A minibinder against a Marinomonas RNA-binding protein

The target was an RNA-binding protein from Marinomonas sp. TW1, or possibly one domain of it. Its site comprised a helical surface, an exposed strand and an acidic loop.

Target sequence: MSSLCQSYLASYLKRLPKAQAEQYSSFSADYFCADEVNANLCAELILRGEKRASCSMAHWYHHDEEAYPQVGHLQVVTNWQGQPVCIIETTQVSECRFNEVTAEFAVAEGEGDKSLGWWREAHWDFFSKECEELDISPAEDMMLVLEHFKRVYPL

Starting binder, 76 residues: MFDFAFFFVPLSLAYRLVKRMYGDDDDDDFDDDFKVIDIYQDGNQYTFRGKYKDKDFIFKAIRNKKGSFTLFIKAR

Here is the predicted structure of the unmutated complex.
């Protein structure tokens, strides 16, 4: 987390009553996706209120490579260059098999044309590349961790 | 082996967040009043303790695959 992101997060927390700020216990900064175009697009979709959810392979959490998502977690969303764009708060965490993701989740994730068909094609390609890097086989029933969030700053 | 270069980043964040979240508005000496007690690493997880006046803190930083981290703060 860059000094810019640290200052951005601290400035948001300072605007809150201390009792409210003290309820937060989990913090990060990062961009979404794995390339410049998609990272910057995802940040813009969050600012427009179109992206309200994300997902990841459960594999990362089962092998202790990532912190498991928590309700109430604050993330500074960055662009690809690491500049702060907004802050989101996790509101819901669940697990779902890839082939059981709903059209409602695809709308909440807000990417592409927001259809389930587009979601399945794009995420299969994305997760297959991750599986290749990990030397594991992708599966239609692979477990995902789903997150919903709200943008808390700016409003 | 302890990665000191990585650890300064979550430490800097912990310092800033404690100052903003728990620092008294009239404490001009926050830098002297906030102390890090000890540090422990287990793989990609860094646990450290801090103290600000009569409050104790446990921090945990989990380094992710991108080399960034998640910081957890618990006040006691």
């Amino acid at each position: 987390m860059s000094s810019l992101c640290q200052s951005y997060l601290a400035s948001y927390l300072k605007r809150l009553p201390k009792a409210q700020a003290e309820q937060y216990s989990s913090f990060s900064a990062d961009y979404f996706c794995a390339d410049e175009v998609n990272a910057n697009l995802c940040a813009e979709l969050i600012l427009r209120g179109e992206k309200r959810a994300s997902c990841s392979m459960a594999h990362w959490y089962h092998h202790d490579e990532e912190a498991y998502p928590q309700v109430g977690h604050l993330q500074v969303v960055t662009n690809w260059q690491g500049q702060p764009v907004c802050i989101i708060e996790t509101t819901q965490v669940s697990e779902c098999r890839f082939n059981e993701v709903t059209a409602e989740f695809a709308v909440a994730e807000g990417e592409g044309d927001k259809s389930l068909g587009w979601w399945r094609e794009a995420h299969w390609d994305f997760f297959s590349k991750e599986c290749e890097e990990l030397d594991i086989s992708p599966a239609e029933d692979m477990m995902l961790v789903l997150e919903h969030f709200k943008r808390v700053y700016p409003l | 082996m302890f990665d000191f270069a990585f650890f300064f980043v979550p430490l800097s964040l912990a310092y800033r967040l404690v100052k903003r979240m728990y620092g008294d508005d009239d404490d001009d000496d926050f830098d002297d009043d906030f102390k890090v007690i000890d540090i422990y690493q287990d793989g990609n997880q860094y646990t450290f303790r801090g103290k600000y006046k009569d409050k104790d803190f446990i921090f945990k930083a989990i380094r992710n695959k991108k080399g960034s981290f998640t910081l957890f703060i618990k006040a006691r």

All structures were computed, and every judgment of binding came from a predicted rating of the interface, not a measurement.

The binder's first helix lay against the target's helices, its fifth strand paired with target S25 and F27, and its fourth strand met the acidic loop. Each variant was made from and compared with the reference, the best design up to that point.

The first variant combined M21->Y and G23->Q. Binder M21 had rested against target L13, A21 and F27, while the G23 backbone hydrogen-bonded to target K18. The pair scored far below the reference. Y21 reached target K18, A21 and E22 but left L13 and F27, and Q23 found no lasting partner. Lost hydrophobic packing may have contributed.

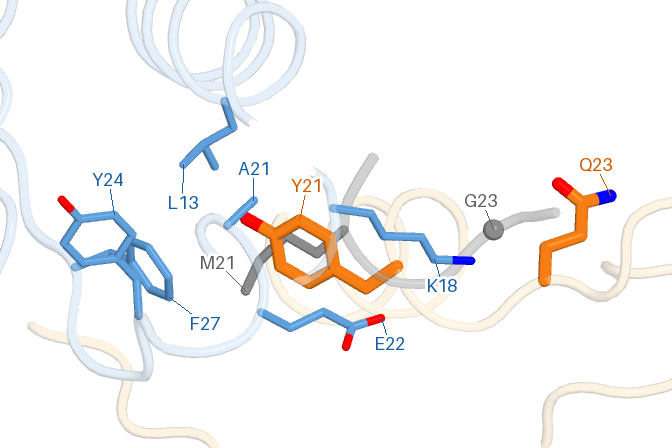
M21->Y and G23->Q near target L13, K18, A21 and F27, with old side chains gray, new ones orange and target residues blue. These views use one predicted model apiece and draw its polar contacts as dashes; only those that persist from model to model count as bonds in the text.

K66->E changed a binder loop lysine that formed a salt bridge with target D30. The calculation strongly disfavored it. No reliable pose emerged, plausibly because attraction to D30 had become repulsion.

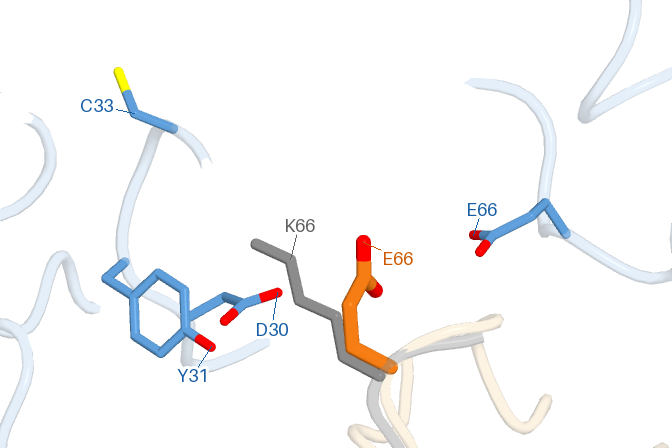
K66->E beside target D30 and Y31.

R16->A was paired with L71->R. Binder R16 had hydrogen-bonded to target S3, Q6 and S7, and L71 shared a backbone bond with target F27. The swaps were predicted to diminish binding greatly, leaving the binder's placement uncertain. Either a stripped helix surface or a charge in the paired strand could have been responsible.

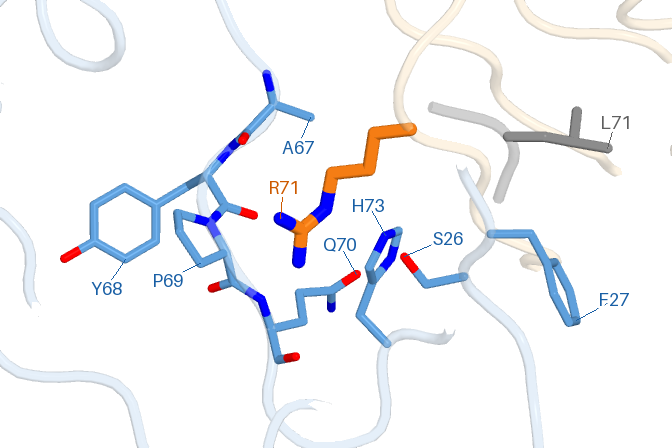
L71->R laid onto the earlier design's pose, near target S26, F27 and Q70.

Next came L17->V and Y22->M in the helix, where L17 touched target L9 and F27, and Y22 touched target E22. This variant fell far below the reference and had no dependable pose. Valine is shorter than leucine and less suited to helices, though its effect was not isolated.

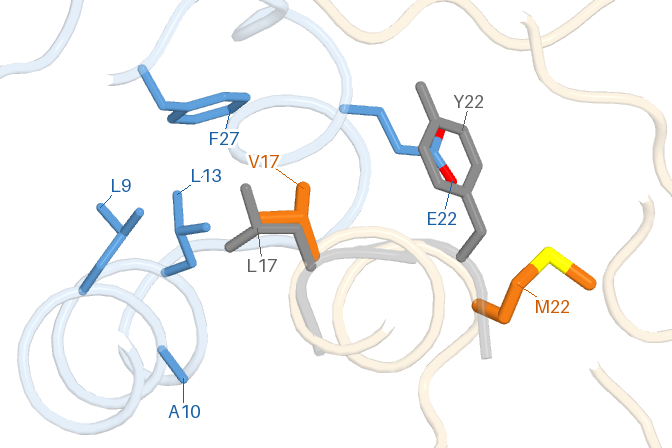
L17->V and Y22->M with target L9, E22 and F27.

S12->Y and K66->H replaced the binder's hydrogen-bond partner for target Q6 and its salt-bridge partner for target D30. Together they were predicted to destabilize the complex severely. H66 still hydrogen-bonded to D30, but Y12 only grazed Q6, and binder R16 lost its bonds to target S3 and Q6. The bulky tyrosine may have unseated the helix.

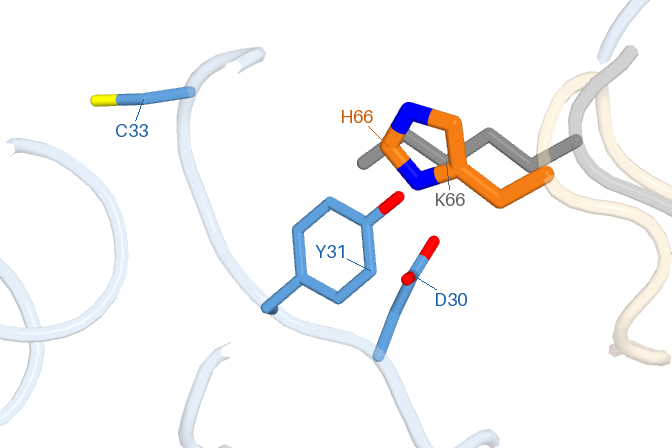
K66->H near target D30, Y31 and C33.

N64->Q lengthened a fourth-strand residue that lay against target E66. The variant scored about level with the reference and was not kept. Q64 merely brushed target E65, E66 and A67, suggesting that the original packing contributed little.

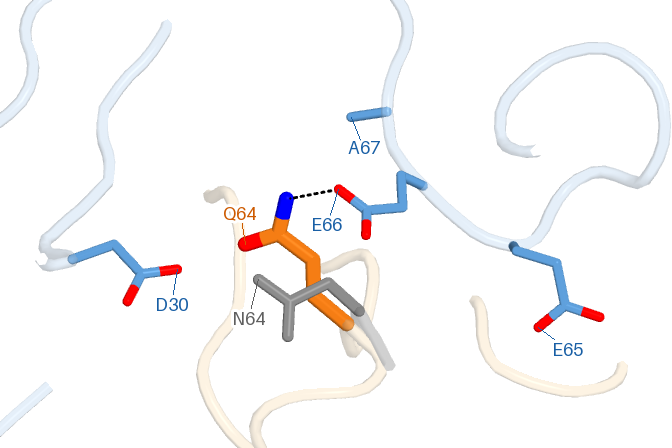
N64->Q beside target E65, E66 and A67.

Another variant joined R20->E to I73->S. Helix residue R20 had contacted target A10 and the like-charged K14, while I73 paired with the target S25 backbone and leaned on F27. It was heavily disfavored, with no trustworthy pose. Lost packing on F27 might have outweighed any relief of repulsion, but the swaps were not separated.

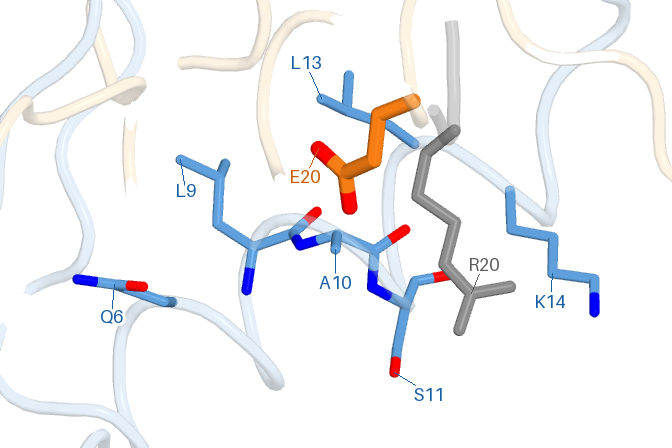
R20->E laid onto the earlier design's pose, near target A10, L13 and K14.

M21->F put an aromatic ring where methionine met target L13, A21 and F27. Predicted binding was essentially unchanged, and methionine stayed. F21 kept those partners and added target E22, while binder L17 lost touch with target L9. The patch apparently accepted a nonpolar ring without rewarding it.

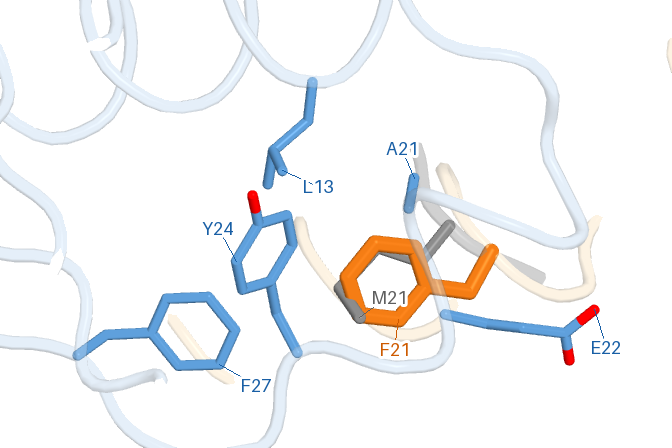
M21->F among target L13, A21, E22 and F27.

M21->R offered the same target patch a long, charged side chain. It scored far below the reference and could not be placed reliably. Burying a charge against leucine and phenylalanine was probably too costly.

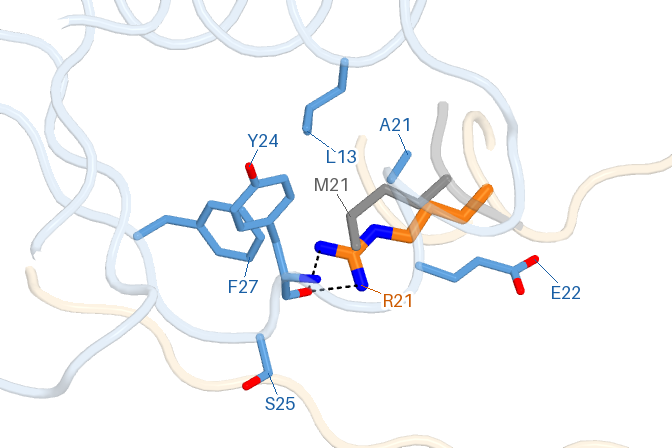
M21->R near target L13, A21 and F27.

N44->D altered a binder loop residue that hydrogen-bonded to the backbone of target D64. The swap was predicted to diminish binding sharply, and the pose became uncertain. Aspartate lacks asparagine's side-chain hydrogen-bond donor, and the acidic loop likely repelled it.

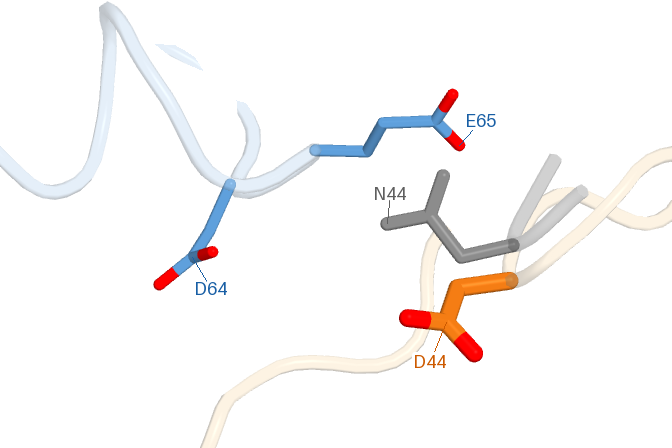
N44->D beside target D64 and E65.

S12->M and S68->D changed two binder serines, the first bonded to target Q6 and the second, in the fifth strand, skimming target A29 and D30. The calculation disfavored the pair. M12 hardly reached Q6, and D68 sat near the negative D30, so both a lost bond and repulsion were plausible causes.

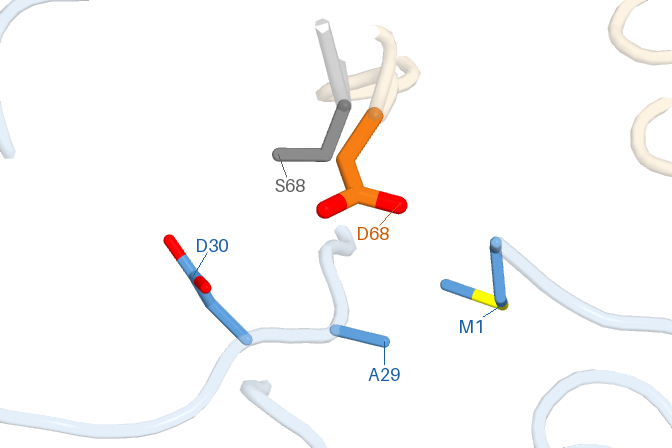
S68->D near target A29 and D30.

K65->R modified a binder loop residue only faintly in contact with target W60, E65 and E66. It was predicted to boost binding and became the reference. R65 lay against all three, made a backbone bond with E65, and formed salt bridges with target E66 and E130. Binder N64 also gained a bond to the target A67 backbone. Arginine's broad, flat charged group probably suited this acidic and aromatic surface.

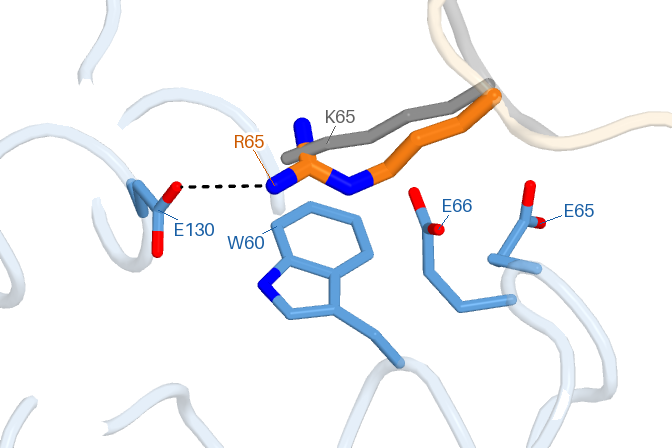
K65->R with target W60, E65, E66 and E130.

R63->N and R65->Y replaced that salt-bridging arginine and a fourth-strand one that grazed target E65. The result scored far below the new reference, without a credible pose. Removing two positive charges likely weakened attraction to the acidic loop.

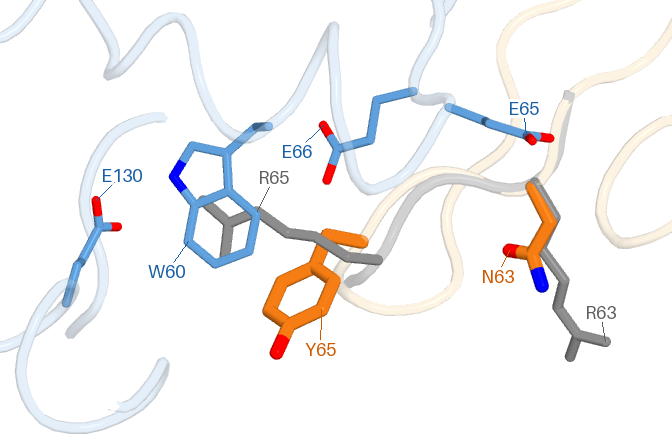
R63->N and R65->Y near target W60, E65 and E66.

I73->Q placed an amide at the strand position that paired with target S25 and covered F27. A large destabilization of the complex was predicted, and no firm pose was found. Since glutamine can make the same backbone bonds, the nonpolar side chain was probably what mattered.

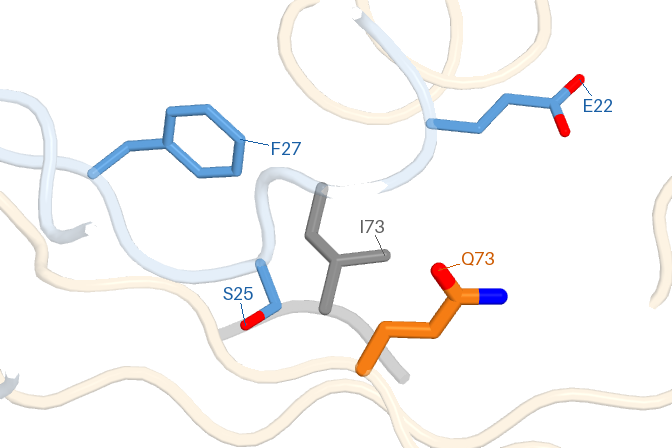
I73->Q laid onto the earlier design's pose, near target S25 and F27.

R16->M exchanged the helix arginine, hydrogen-bonded to target S3, Q6 and S7, for a flexible nonpolar residue. The calculation favored this variant, which became the reference. M16 settled against target Q6, L9 and A10, although binder L17 lost contact with L9. Hydrophobic packing here seemed worth more than polar bonds that compete with water.

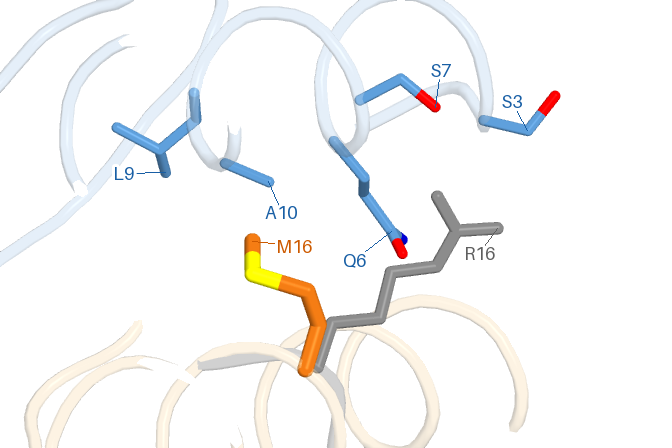
R16->M beside target S3, Q6, L9 and A10.

V9->T accompanied N64->Y. Helix residue V9 had touched target M1, and N64 had touched target E66. The pair scored above the reference and was carried forward. T9 kept M1 and added a backbone bond to target Q6, while Y64 lay on E66 and bonded to the target A67 backbone. Binder R20 and I73 gained contacts with target K18 and S25, respectively, but R65 lost its backbone bonds to the acidic loop and its packing on E66. The gain may have reflected a broader resettling, and neither swap could be credited alone.

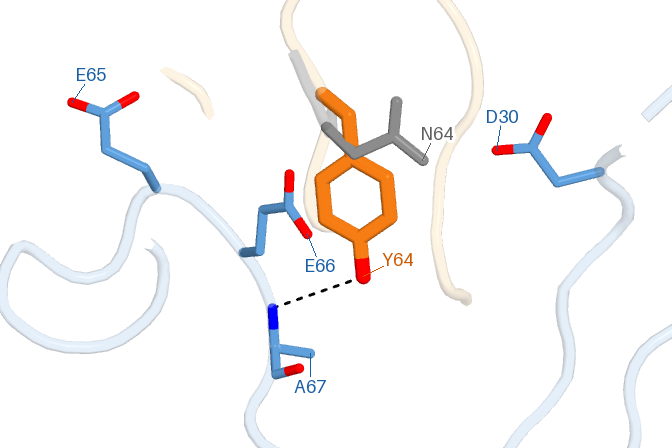
N64->Y near target E65, E66 and A67.

I58->F enlarged a fourth-strand residue with no persistent target contact. The calculation was indifferent, and the reference stood. F58 also made no lasting contact, presumably lying outside the interface.

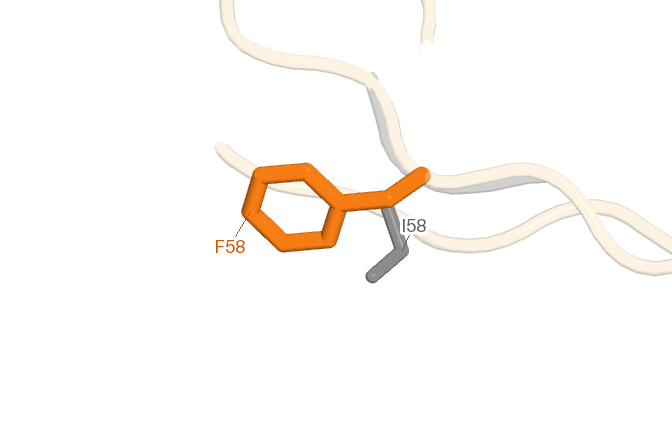
I58->F, with no target residue close enough to be drawn.

L13->Q changed a binder helix leucine that nestled against target M1 and Q6 and bonded to Q6 through its backbone. Predicted binding diminished greatly, and the binder had no well-defined placement. A polar amide probably could not replace leucine's packing.

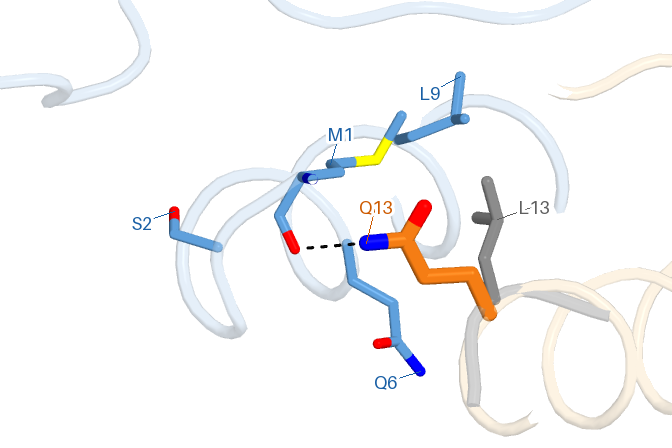
Binder L13->Q near target M1, Q6 and L9.

K66->H, now alone, replaced the lysine salt-bridged to target D30. It scored on a par with the reference and was not adopted. H66 hydrogen-bonded to D30 and rested against it, apparently an adequate substitute. This pointed to S12->Y as the likelier problem in the earlier pair, although the reference had since changed.

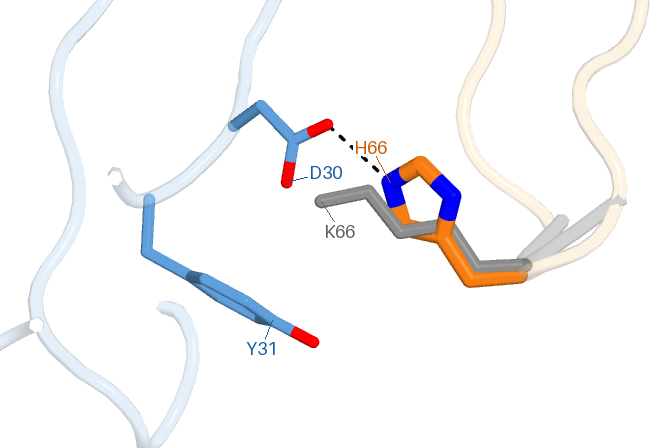
K66->H beside target D30 and Y31.

The best design carried V9->T, R16->M, N64->Y and K65->R. It scored far above the start, and its interface was predicted with confidence.

Final sequence: MFDFAFFFTPLSLAYMLVKRMYGDDDDDDFDDDFKVIDIYQDGNQYTFRGKYKDKDFIFKAIRYRKGSFTLFIKAR

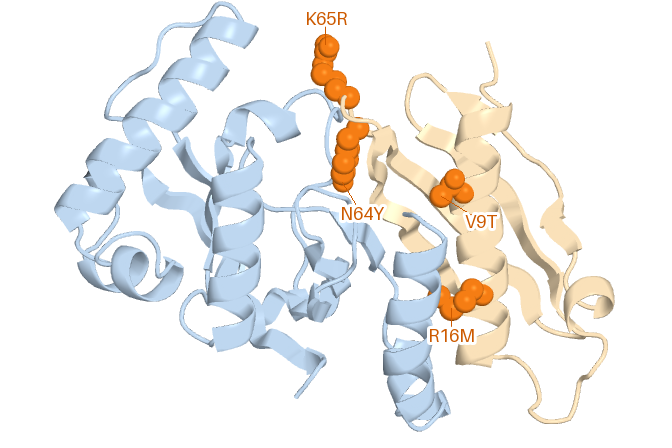
The final complex, with the target pale blue, the binder pale orange and side chains that differ from the start as orange spheres.

The predictions favored a binder with a nonpolar helix face: leucine at 13, methionine at 16, methionine or phenylalanine at 21, and possibly leucine at 17. Together these covered target M1, L9, A10, L13 and F27. Binder positions 71 and 73 supplied backbone pairing to the target strand, with isoleucine at 73 also covering F27.

Toward the target's acidic residues, the predictions favored positive or hydrogen-bonding binder side chains: asparagine at 44, lysine or histidine at 66, and arginine at 65, although its contacts did not persist in the final model. Threonine at 9 and tyrosine at 64 were supported only as a pair. The calculations argued against acids at binder positions 44 and 66, arginine at 21, and glutamine at 13 or 73. Less certainly, because the evidence came from paired swaps, they also disfavored bulk at 12 and an acid at 68.